# Changing an antibody Fv against a MazG domain

The target was the NTP pyrophosphohydrolase MazG putative catalytic core domain-containing protein from unclassified Candidatus Omnitrophota.

Target sequence: MNGYFLSEEAKERIKKIHSSSALYNEKAGKEHNERLLELISHHAGEIKELYDANDRHFLVETGDLAVLCFELMLEHKESIDSIMLKCFDRYDKKLASLLNKEVN

Starting Fv, numbered sequentially along each chain: VH: QVQLQESGPGLVKPSETLSLTCTVSGGSMTNTAFTWIRQPPGKGLEWIGYIESPSIFGYNPSLKSRVTISVDTSKSQFSLKLSSVTAADTAVYYCATLTYDFFNPGRSIVVWGHGTTVTVSS VL: DIQMTQSPSSVSASVGDRVTITCRASQGIRDKLAWYQQKPGKAPKLLIYAASSLESGVPSRFSGSGSGTDFTLTISSLQPEDFATYYCQQERRLPLTFGQGTKVEIK

This is the structural model for those sequences.
């Protein structure tokens, strides 16, 4: 039927964060997509370094990265639920294929 | 403005547990990590550990078997317990915020408490 | 553990002098270095983070530079209120570690 990835409260929080982030970047004269992509790259790099150092703070950086990724989806007027449910289906199918290939 | 204040006994007997509380006022605890630092008399600074959540924390390896740091958000407090103390644990103890910069990932010790002197003596 | 070594241990200078303090890390820490000022009987105060970024409210006569293993704090024109001990601290890896301190005295 209808698939939901996030609660309505979570989606409203992310929408509010995105609106505030967009306003801040507009006031700072920064292009929002470029800024989001820059931050995504920064947080991804930090996650690996903290993980390699056995510093559990990498989990917080992972959460930050997830929020940034959702902001990028909203910047392009996409549904977070729709994209994520599609991604779940793709990955489930890929894993099922790989596991069946190994059995055969 | 976030403000921090340490509290607890100023004198602790050897082999006992040092227990300190840091009270947080003027701000929220929900987006900040907390840390303890100490400074022995006339010496430099030593980092003790940090806590962000019950499952996200880290301790100085030199102390880690003796250290527990915990947070109580309902009381706006976080605490330090250091077990089996000796005279070497005599120091000024600071609580502080360990704030990370979302725009340039990294962690800095930003807001410091006033410090509380703990003496370990029989 | 990453050891932080400061130089000099102390410096005596006049108001208006340029003062330079160095900090060396035992292994690379990129730009993950902070500088603190501590006055007698007071808690440390953050001056510089990320090697060169000035904390809000800190006078512009303070500046930081360096990356990798070698870092410098500079006070371009020393003022009477700059009498203090200065510490560097690496932010790259746990345990967070501090230099041993540099005491700056006004002549």
């Amino acid at each position: 039927m209808n698939g939901y990835f996030l609660s309505e409260e979570a989606k409203e929080r992310i929408k509010k964060i995105h609106s505030s982030s967009a306003l801040y970047n507009e006031k700072a004269g920064k292009e929002h997509n470029e800024r989001l992509l820059e931050l995504i790259s920064h947080h991804a790099g930090e996650i690996k370094e903290l993980y390699d150092a056995n510093d559990r703070h990498f989990l917080v950086e992972t959460g930050d990265l997830a929020v940034l990724c959702f902001e990028l989806m909203l910047e392009h007027k996409e549904s977070i639920d729709s994209i994520m449910l599609k991604c779940f289906d793709r990955y489930d199918k890929k894993l099922a294929s790989l596991l069946n290939k190994e059995v055969n | 403005q976030v403000q921090l204040q340490e509290s607890g006994p100023g004198l602790v007997k050897p082999s006992e547990t040092l227990s300190l509380t840091c009270t947080v006022s003027g701000g929220s605890m929900t987006n900040t990590a907390f840390t303890w630092i100490r400074q022995p008399p006339g010496k430099g600074l030593e980092w003790i550990g940090y806590i962000e959540s019950p499952s996200i924390f880290g301790y100085n390896p030199s102390l880690k078997s003796r250290v527990t740091i915990s947070v109580d958000t309902s009381k706006s407090q976080f605490s330090l317990k250091l077990s089996s103390v000796t005279a070497a644990d005599t120091a000024v103890y600071y609580c502080a915020t360990l704030t990370y910069d979302f725009f340039n990932p990294g962690r800095s010790i930003v807001v410091w408490g006033h410090g509380t002197t703990v003496t370990v003596s029989s | 553990d990453i050891q932080m070594t400061q130089s000099p241990s102390s410096v005596s200078a006049s108001v208006g002098d340029r003062v330079t303090i160095t900090c060396r890390a035992s292994q690379g820490i990129r730009d993950k270095l902070a500088w603190y000022q501590q006055k007698p009987g007071k808690a440390p105060k953050l001056l510089i983070y990320a090697a060169s970024s000035l904390e809000s409210g800190v006078p512009s006569r303070f500046s930081g530079s360096g990356s990798g293993t070698d870092f410098t704090l500079t006070i371009s024109s020393l003022q009477p209120e700059d009498f203090a001990t200065y510490y560097c601290q690496q932010e790259r890896r746990l345990p967070l570690t501090f230099g041993q301190g540099t005491k700056v005295e006004i002549k």

All structures and binding effects here are computed predictions, untested by experiment.

## VH F102Y, VH F103M and VL L94W

With VH F102Y, VH F103M and VL L94W, the complex was predicted to form much less readily than with the starting reference. The two CDR-H3 phenylalanines had covered target H43, D64, L68, Y24 and L39, while VL L94 lay against target D55. The new design could not be placed reliably, leaving the cause unclear.

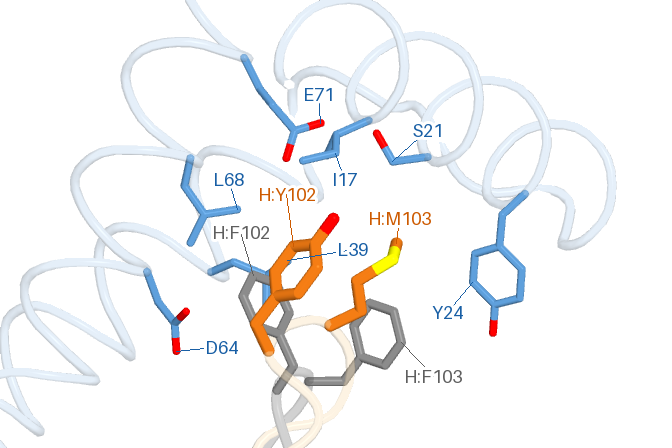
VH F102Y and F103M near target Y24, L39, D64 and L68, with old side chains gray, new ones orange and target residues blue. Each close-up shows one of several predicted models, with close polar atoms joined by dashes; the discussion ignores those that don't recur across predictions.

## VH I56L, F103D and P105I

The takeaway for VH I56L, F103D and P105I: predicted binding deteriorated sharply. VH I56 had touched target R56 and L59, and VH P105 had rested on target H42, H43 and E46. No dependable arrangement emerged, though putting a charged aspartate beside target Y24 and L39 was plausibly costly.

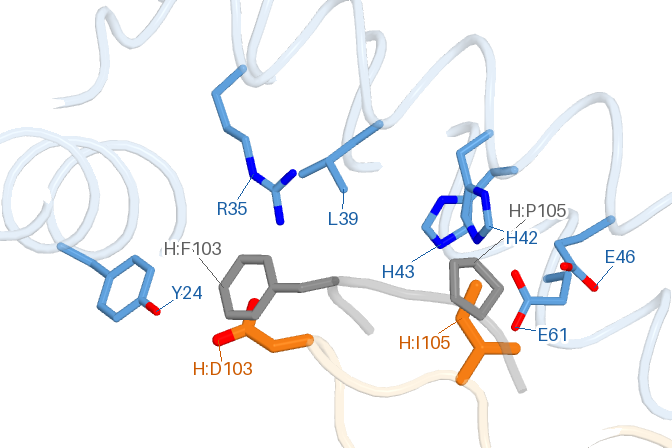
VH P105I and F103D near target Y24, L39, H42, H43 and E46.

## VH I56W and VL R30H

VH I56W with VL R30H was expected to lower affinity greatly. The first added bulk in CDR-H2. The second replaced a CDR-L1 arginine, salt-bridged to target E46 and E49, with a shorter, mostly neutral residue. The modeled complex was too uncertain to reveal new contacts.

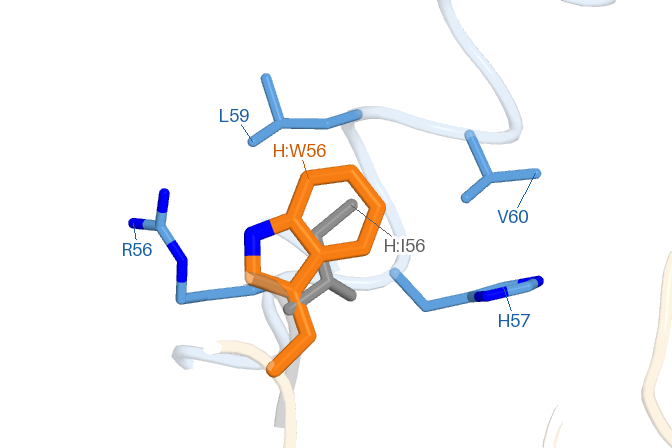
VH I56W near target R56, H57, L59 and V60.

## VH E52D and R107E

VH E52D and R107E, both acidic replacements, greatly weakened predicted binding. VH E52 had hydrogen-bonded to target H57, and VH R107 had paired with target D55. A shorter reach and a reversed charge could each have hurt, but the model settled on no trustworthy placement.

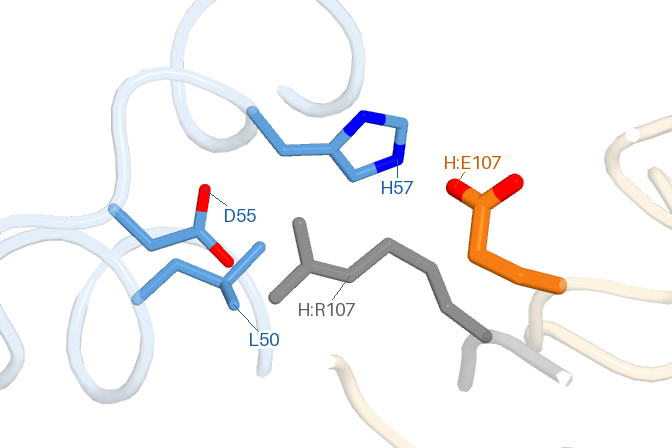
VH R107E near target L50, D55 and H57.

## VH A33R, VH I109T and VL R30K

The changes VH A33R, VH I109T and VL R30K boosted predicted affinity substantially, and this design became the reference. In CDR-H1, where alanine had made no steady contact, VH R33 formed a salt bridge with target D55. VH R107 gave up its own bridge to that aspartate and its contact with target H57.

VL K30 kept only the bridge to target E49, and VH 109 made no lasting contact before or after. In CDR-L3, VL R93 settled against target A53, and VL L94 formed a backbone hydrogen bond with it. The new charge pair may have seated the Fv better, but no change was tested alone.

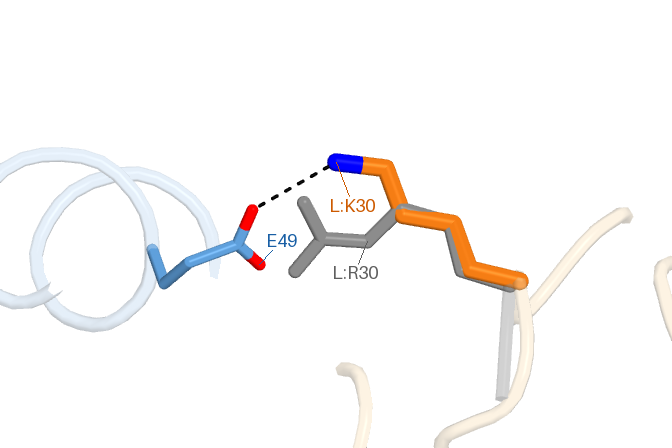
VL R30K near target E49, with the old binder overlaid on the new pose.

## VH Y100W and VL R92Q

Given VH Y100W and VL R92Q, the complex was predicted to form less readily than the new reference. Tryptophan preserved the contact with target H57, but neutral glutamine lost the salt bridge to target E49. Although VL K32 picked up that glutamate, the backbone hydrogen bond from VH F102 to target H43 disappeared.

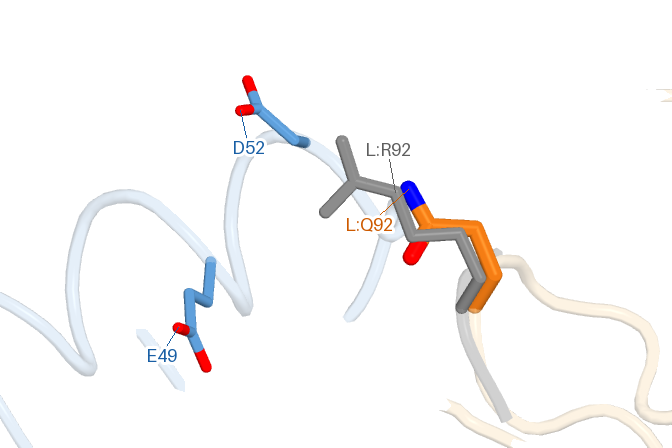
VL R92Q near target E49 and D52.

## VH Y100T and P105T

For VH Y100T and P105T, the upshot was a steep fall in predicted binding. Neither threonine held a steady contact, whereas the original rings had met target H57, H42, H43 and E46. Neighboring VH F102 and F103 also lost contacts, suggesting that the rings helped position CDR-H3.

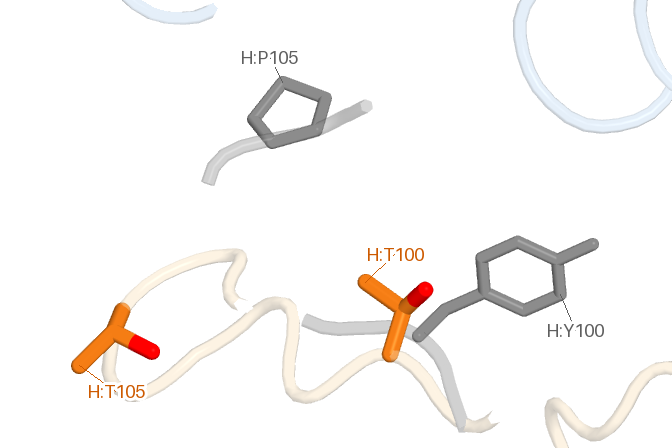
VH P105T and Y100T, with the old binder overlaid on the new pose and no target residue close enough to draw.

## VH I56F, VH P105I and VL K30H

VH I56F, VH P105I and VL K30H were expected to reduce affinity markedly. VH F56 added contact with target L59 and V60, but VL H30 lost the bridge to target E49. VH I105 shifted toward target E38 and L39, and VH F102 stopped nestling against target H43, D64 and L68. Proline's rigidity may have kept that loop in register.

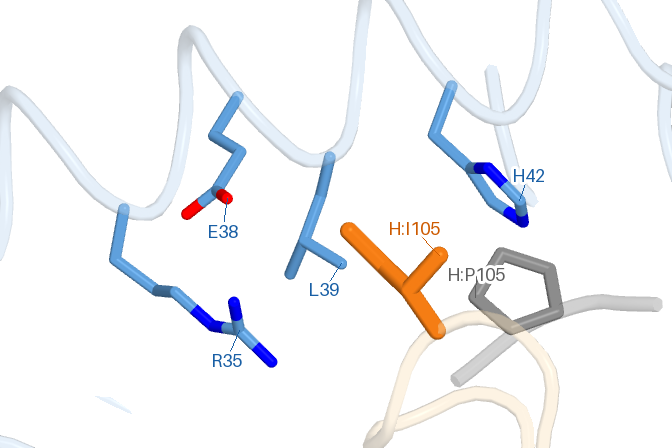
VH P105I near target E38, L39 and H42, with the old binder overlaid on the new pose.

## VH R33K, Y100S and F102N

VH R33K, Y100S and F102N, a lysine and two small polar residues, weakened predicted binding. Lysine retained the bridge to target D55, but serine only grazed target H57. Asparagine kept the backbone bond to target H43 while losing target L68. The missing aromatic surface seemed the likelier cost.

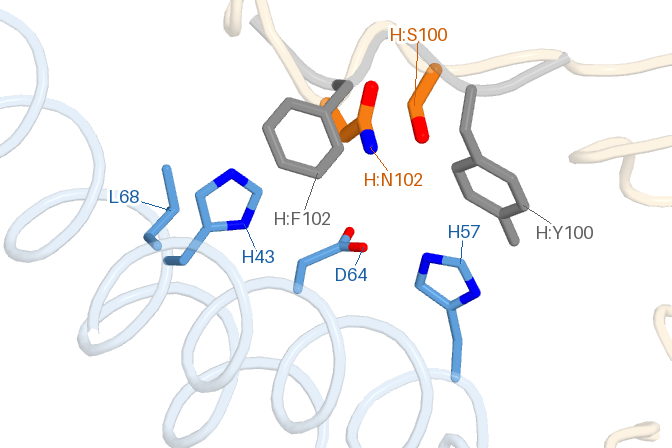
VH F102N and Y100S near target H43, H57, D64 and L68.

## VH Y50W, VH S55A and VL R92S

The changes VH Y50W, VH S55A and VL R92S compromised predicted affinity. VH Y50 had hydrogen-bonded to target D55 and the backbone of target R56; tryptophan, lacking the hydroxyl, merely leaned on the aspartate. VH A55 kept its bond to target R56, which used the binder's backbone. VL S92 lost the bridge to target E49, and VL K32 again stepped in.

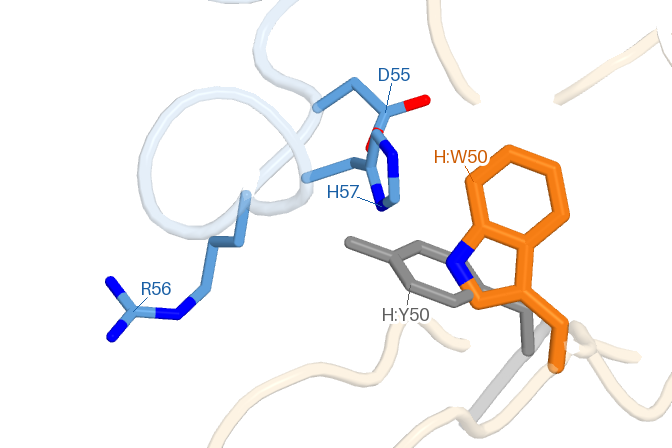
VH Y50W near target D55, R56 and H57.

## VH I56W, VH Y100Q and VL R92Y

With VH I56W, VH Y100Q and VL R92Y, the complex was predicted to form far less readily. Tryptophan reached target L59 and V60, and glutamine hydrogen-bonded to target H57. However, VL Y92 lost the bridge to target E49, while VH Y50, VH S55 and VL L94 each lost a hydrogen bond. The extra bulk may have displaced these neighbors.

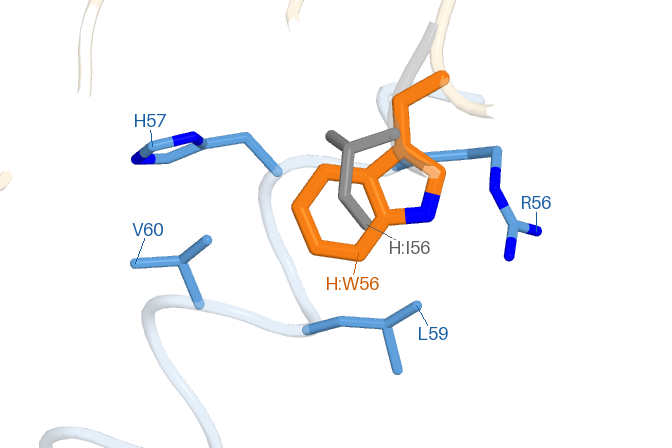
VH I56W near target R56, H57, L59 and V60.

## VH R33Y, VL K30R and VL L94T

The verdict on VH R33Y, VL K30R and VL L94T: predicted binding dropped heavily. VH Y33 traded the bridge to target D55 for a hydrogen bond to target H57. VL T94 hydrogen-bonded to target D55 but lost the backbone link to target A53. The restored VL R30 did not regain its original salt bridges, so charge alone did not ensure pairing.

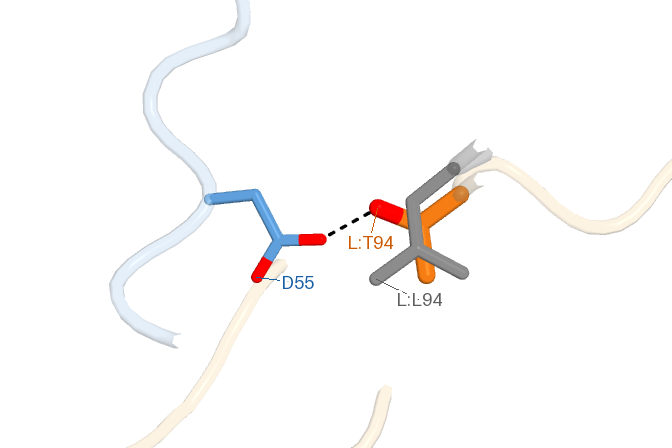
VL L94T near target D55, with the old binder overlaid on the new pose.

## VH Y50R and Y100Q

VH Y50R and Y100Q were expected to lower affinity considerably. VH R50 replaced tyrosine's hydrogen bonds with a salt bridge to target D55, but VH R33 lost its own, suggesting that the arginines competed. Glutamine only brushed target H57, where tyrosine had rested firmly.

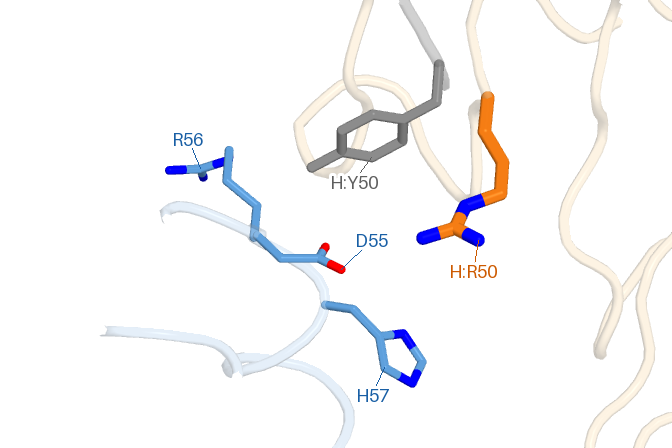
VH Y50R near target D55, R56 and H57.

## VH T30I and N31D

VH T30I and N31D, neighbors in CDR-H1, strengthened predicted binding, and both were carried into the new reference. Neither position touched the target steadily before or after, so contacts did not explain the gain. An effect on loop shape or overall charge was possible.

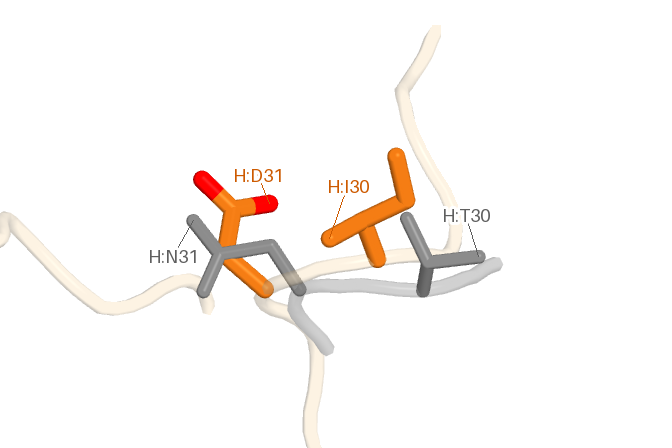
VH T30I and N31D, with no target residue close enough to draw.

## VH I56S, VH F57N and VL K30E

The changes VH I56S, VH F57N and VL K30E reduced predicted affinity. Serine stayed against target R56 and added a hydrogen bond to the backbone of target H57, while VH 57 remained peripheral. VL E30 replaced a salt bridge with a negative charge beside target E49, making repulsion a likely contributor.

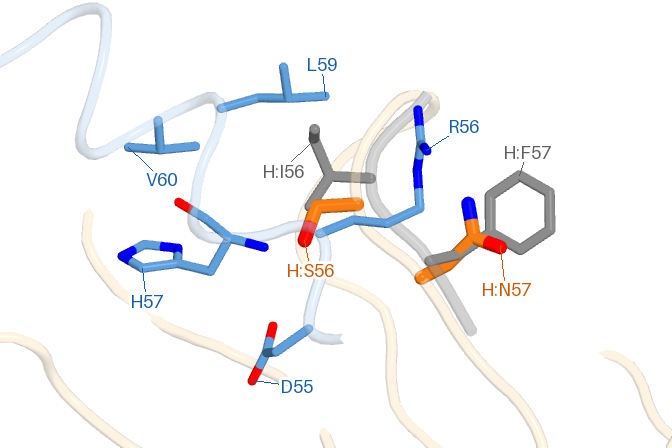
VH I56S and F57N near target R56, H57, L59 and V60.

## VH F103N and VL R92Y

Carrying VH F103N and VL R92Y, the Fv was predicted to form its complex much less readily. Asparagine kept target Y24 and gained a backbone bond to target R35, but lost hydrophobic contact with target L39. Both VL 92 and VL K30 lost their bridges to target E49, with VL K32 apparently an insufficient substitute.

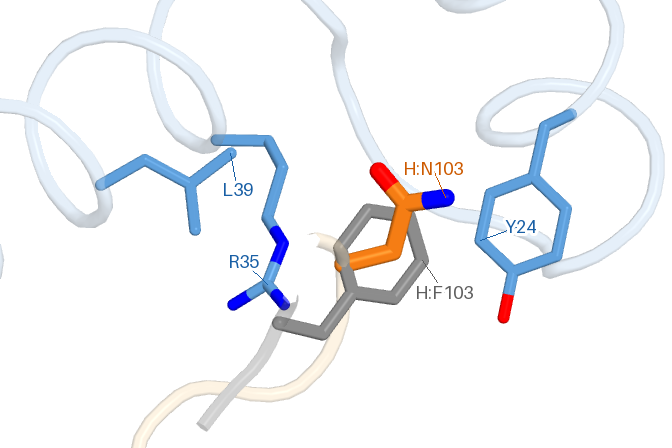
VH F103N near target Y24, R35 and L39.

## The best design and what this target wants

The best design combined VH T30I, N31D, A33R and I109T with VL R30K. Its interface was modeled confidently, and its predicted binding was far better than the start's.

Final sequence: VH: QVQLQESGPGLVKPSETLSLTCTVSGGSMIDTRFTWIRQPPGKGLEWIGYIESPSIFGYNPSLKSRVTISVDTSKSQFSLKLSSVTAADTAVYYCATLTYDFFNPGRSTVVWGHGTTVTVSS VL: DIQMTQSPSSVSASVGDRVTITCRASQGIKDKLAWYQQKPGKAPKLLIYAASSLESGVPSRFSGSGSGTDFTLTISSLQPEDFATYYCQQERRLPLTFGQGTKVEIK

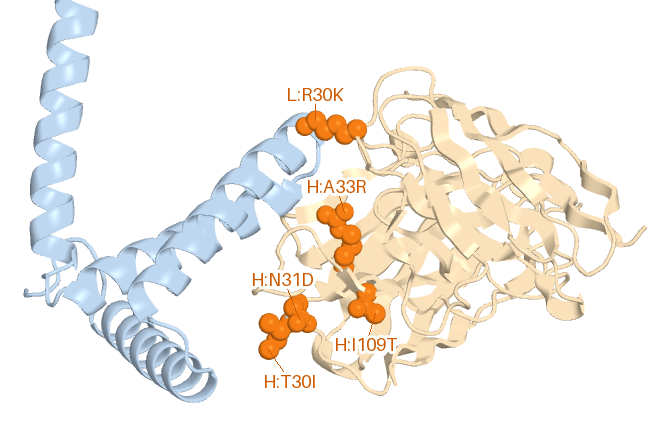
The final complex, with the target pale blue, the binder pale orange and side chains differing from the start as orange spheres.

The predictions favored well-placed positive charges: VH R33 facing target D55, and VL K30 and R92 facing target E49. They also favored rings in CDR-H3, with VH Y100 against target H57, VH F102 against target H43, D64 and L68, VH F103 against target Y24 and L39, and VH P105 against target H42, H43 and E46.

Hydrogen bonds completed the modeled interface. The VH Y50 hydroxyl and VH E52 carboxylate engaged target D55 to H57, VH S55 used its backbone to hold target R56, and VL R93 and L94 bonded to the backbone of target D52 and A53.

The predictions argued against small polar replacements for the CDR-H3 rings, aromatic bulk in place of VH I56, a competing arginine at VH 50, and neutral or acidic replacements facing target E49. Because every design combined changes, these preferences remain inferences about individual positions.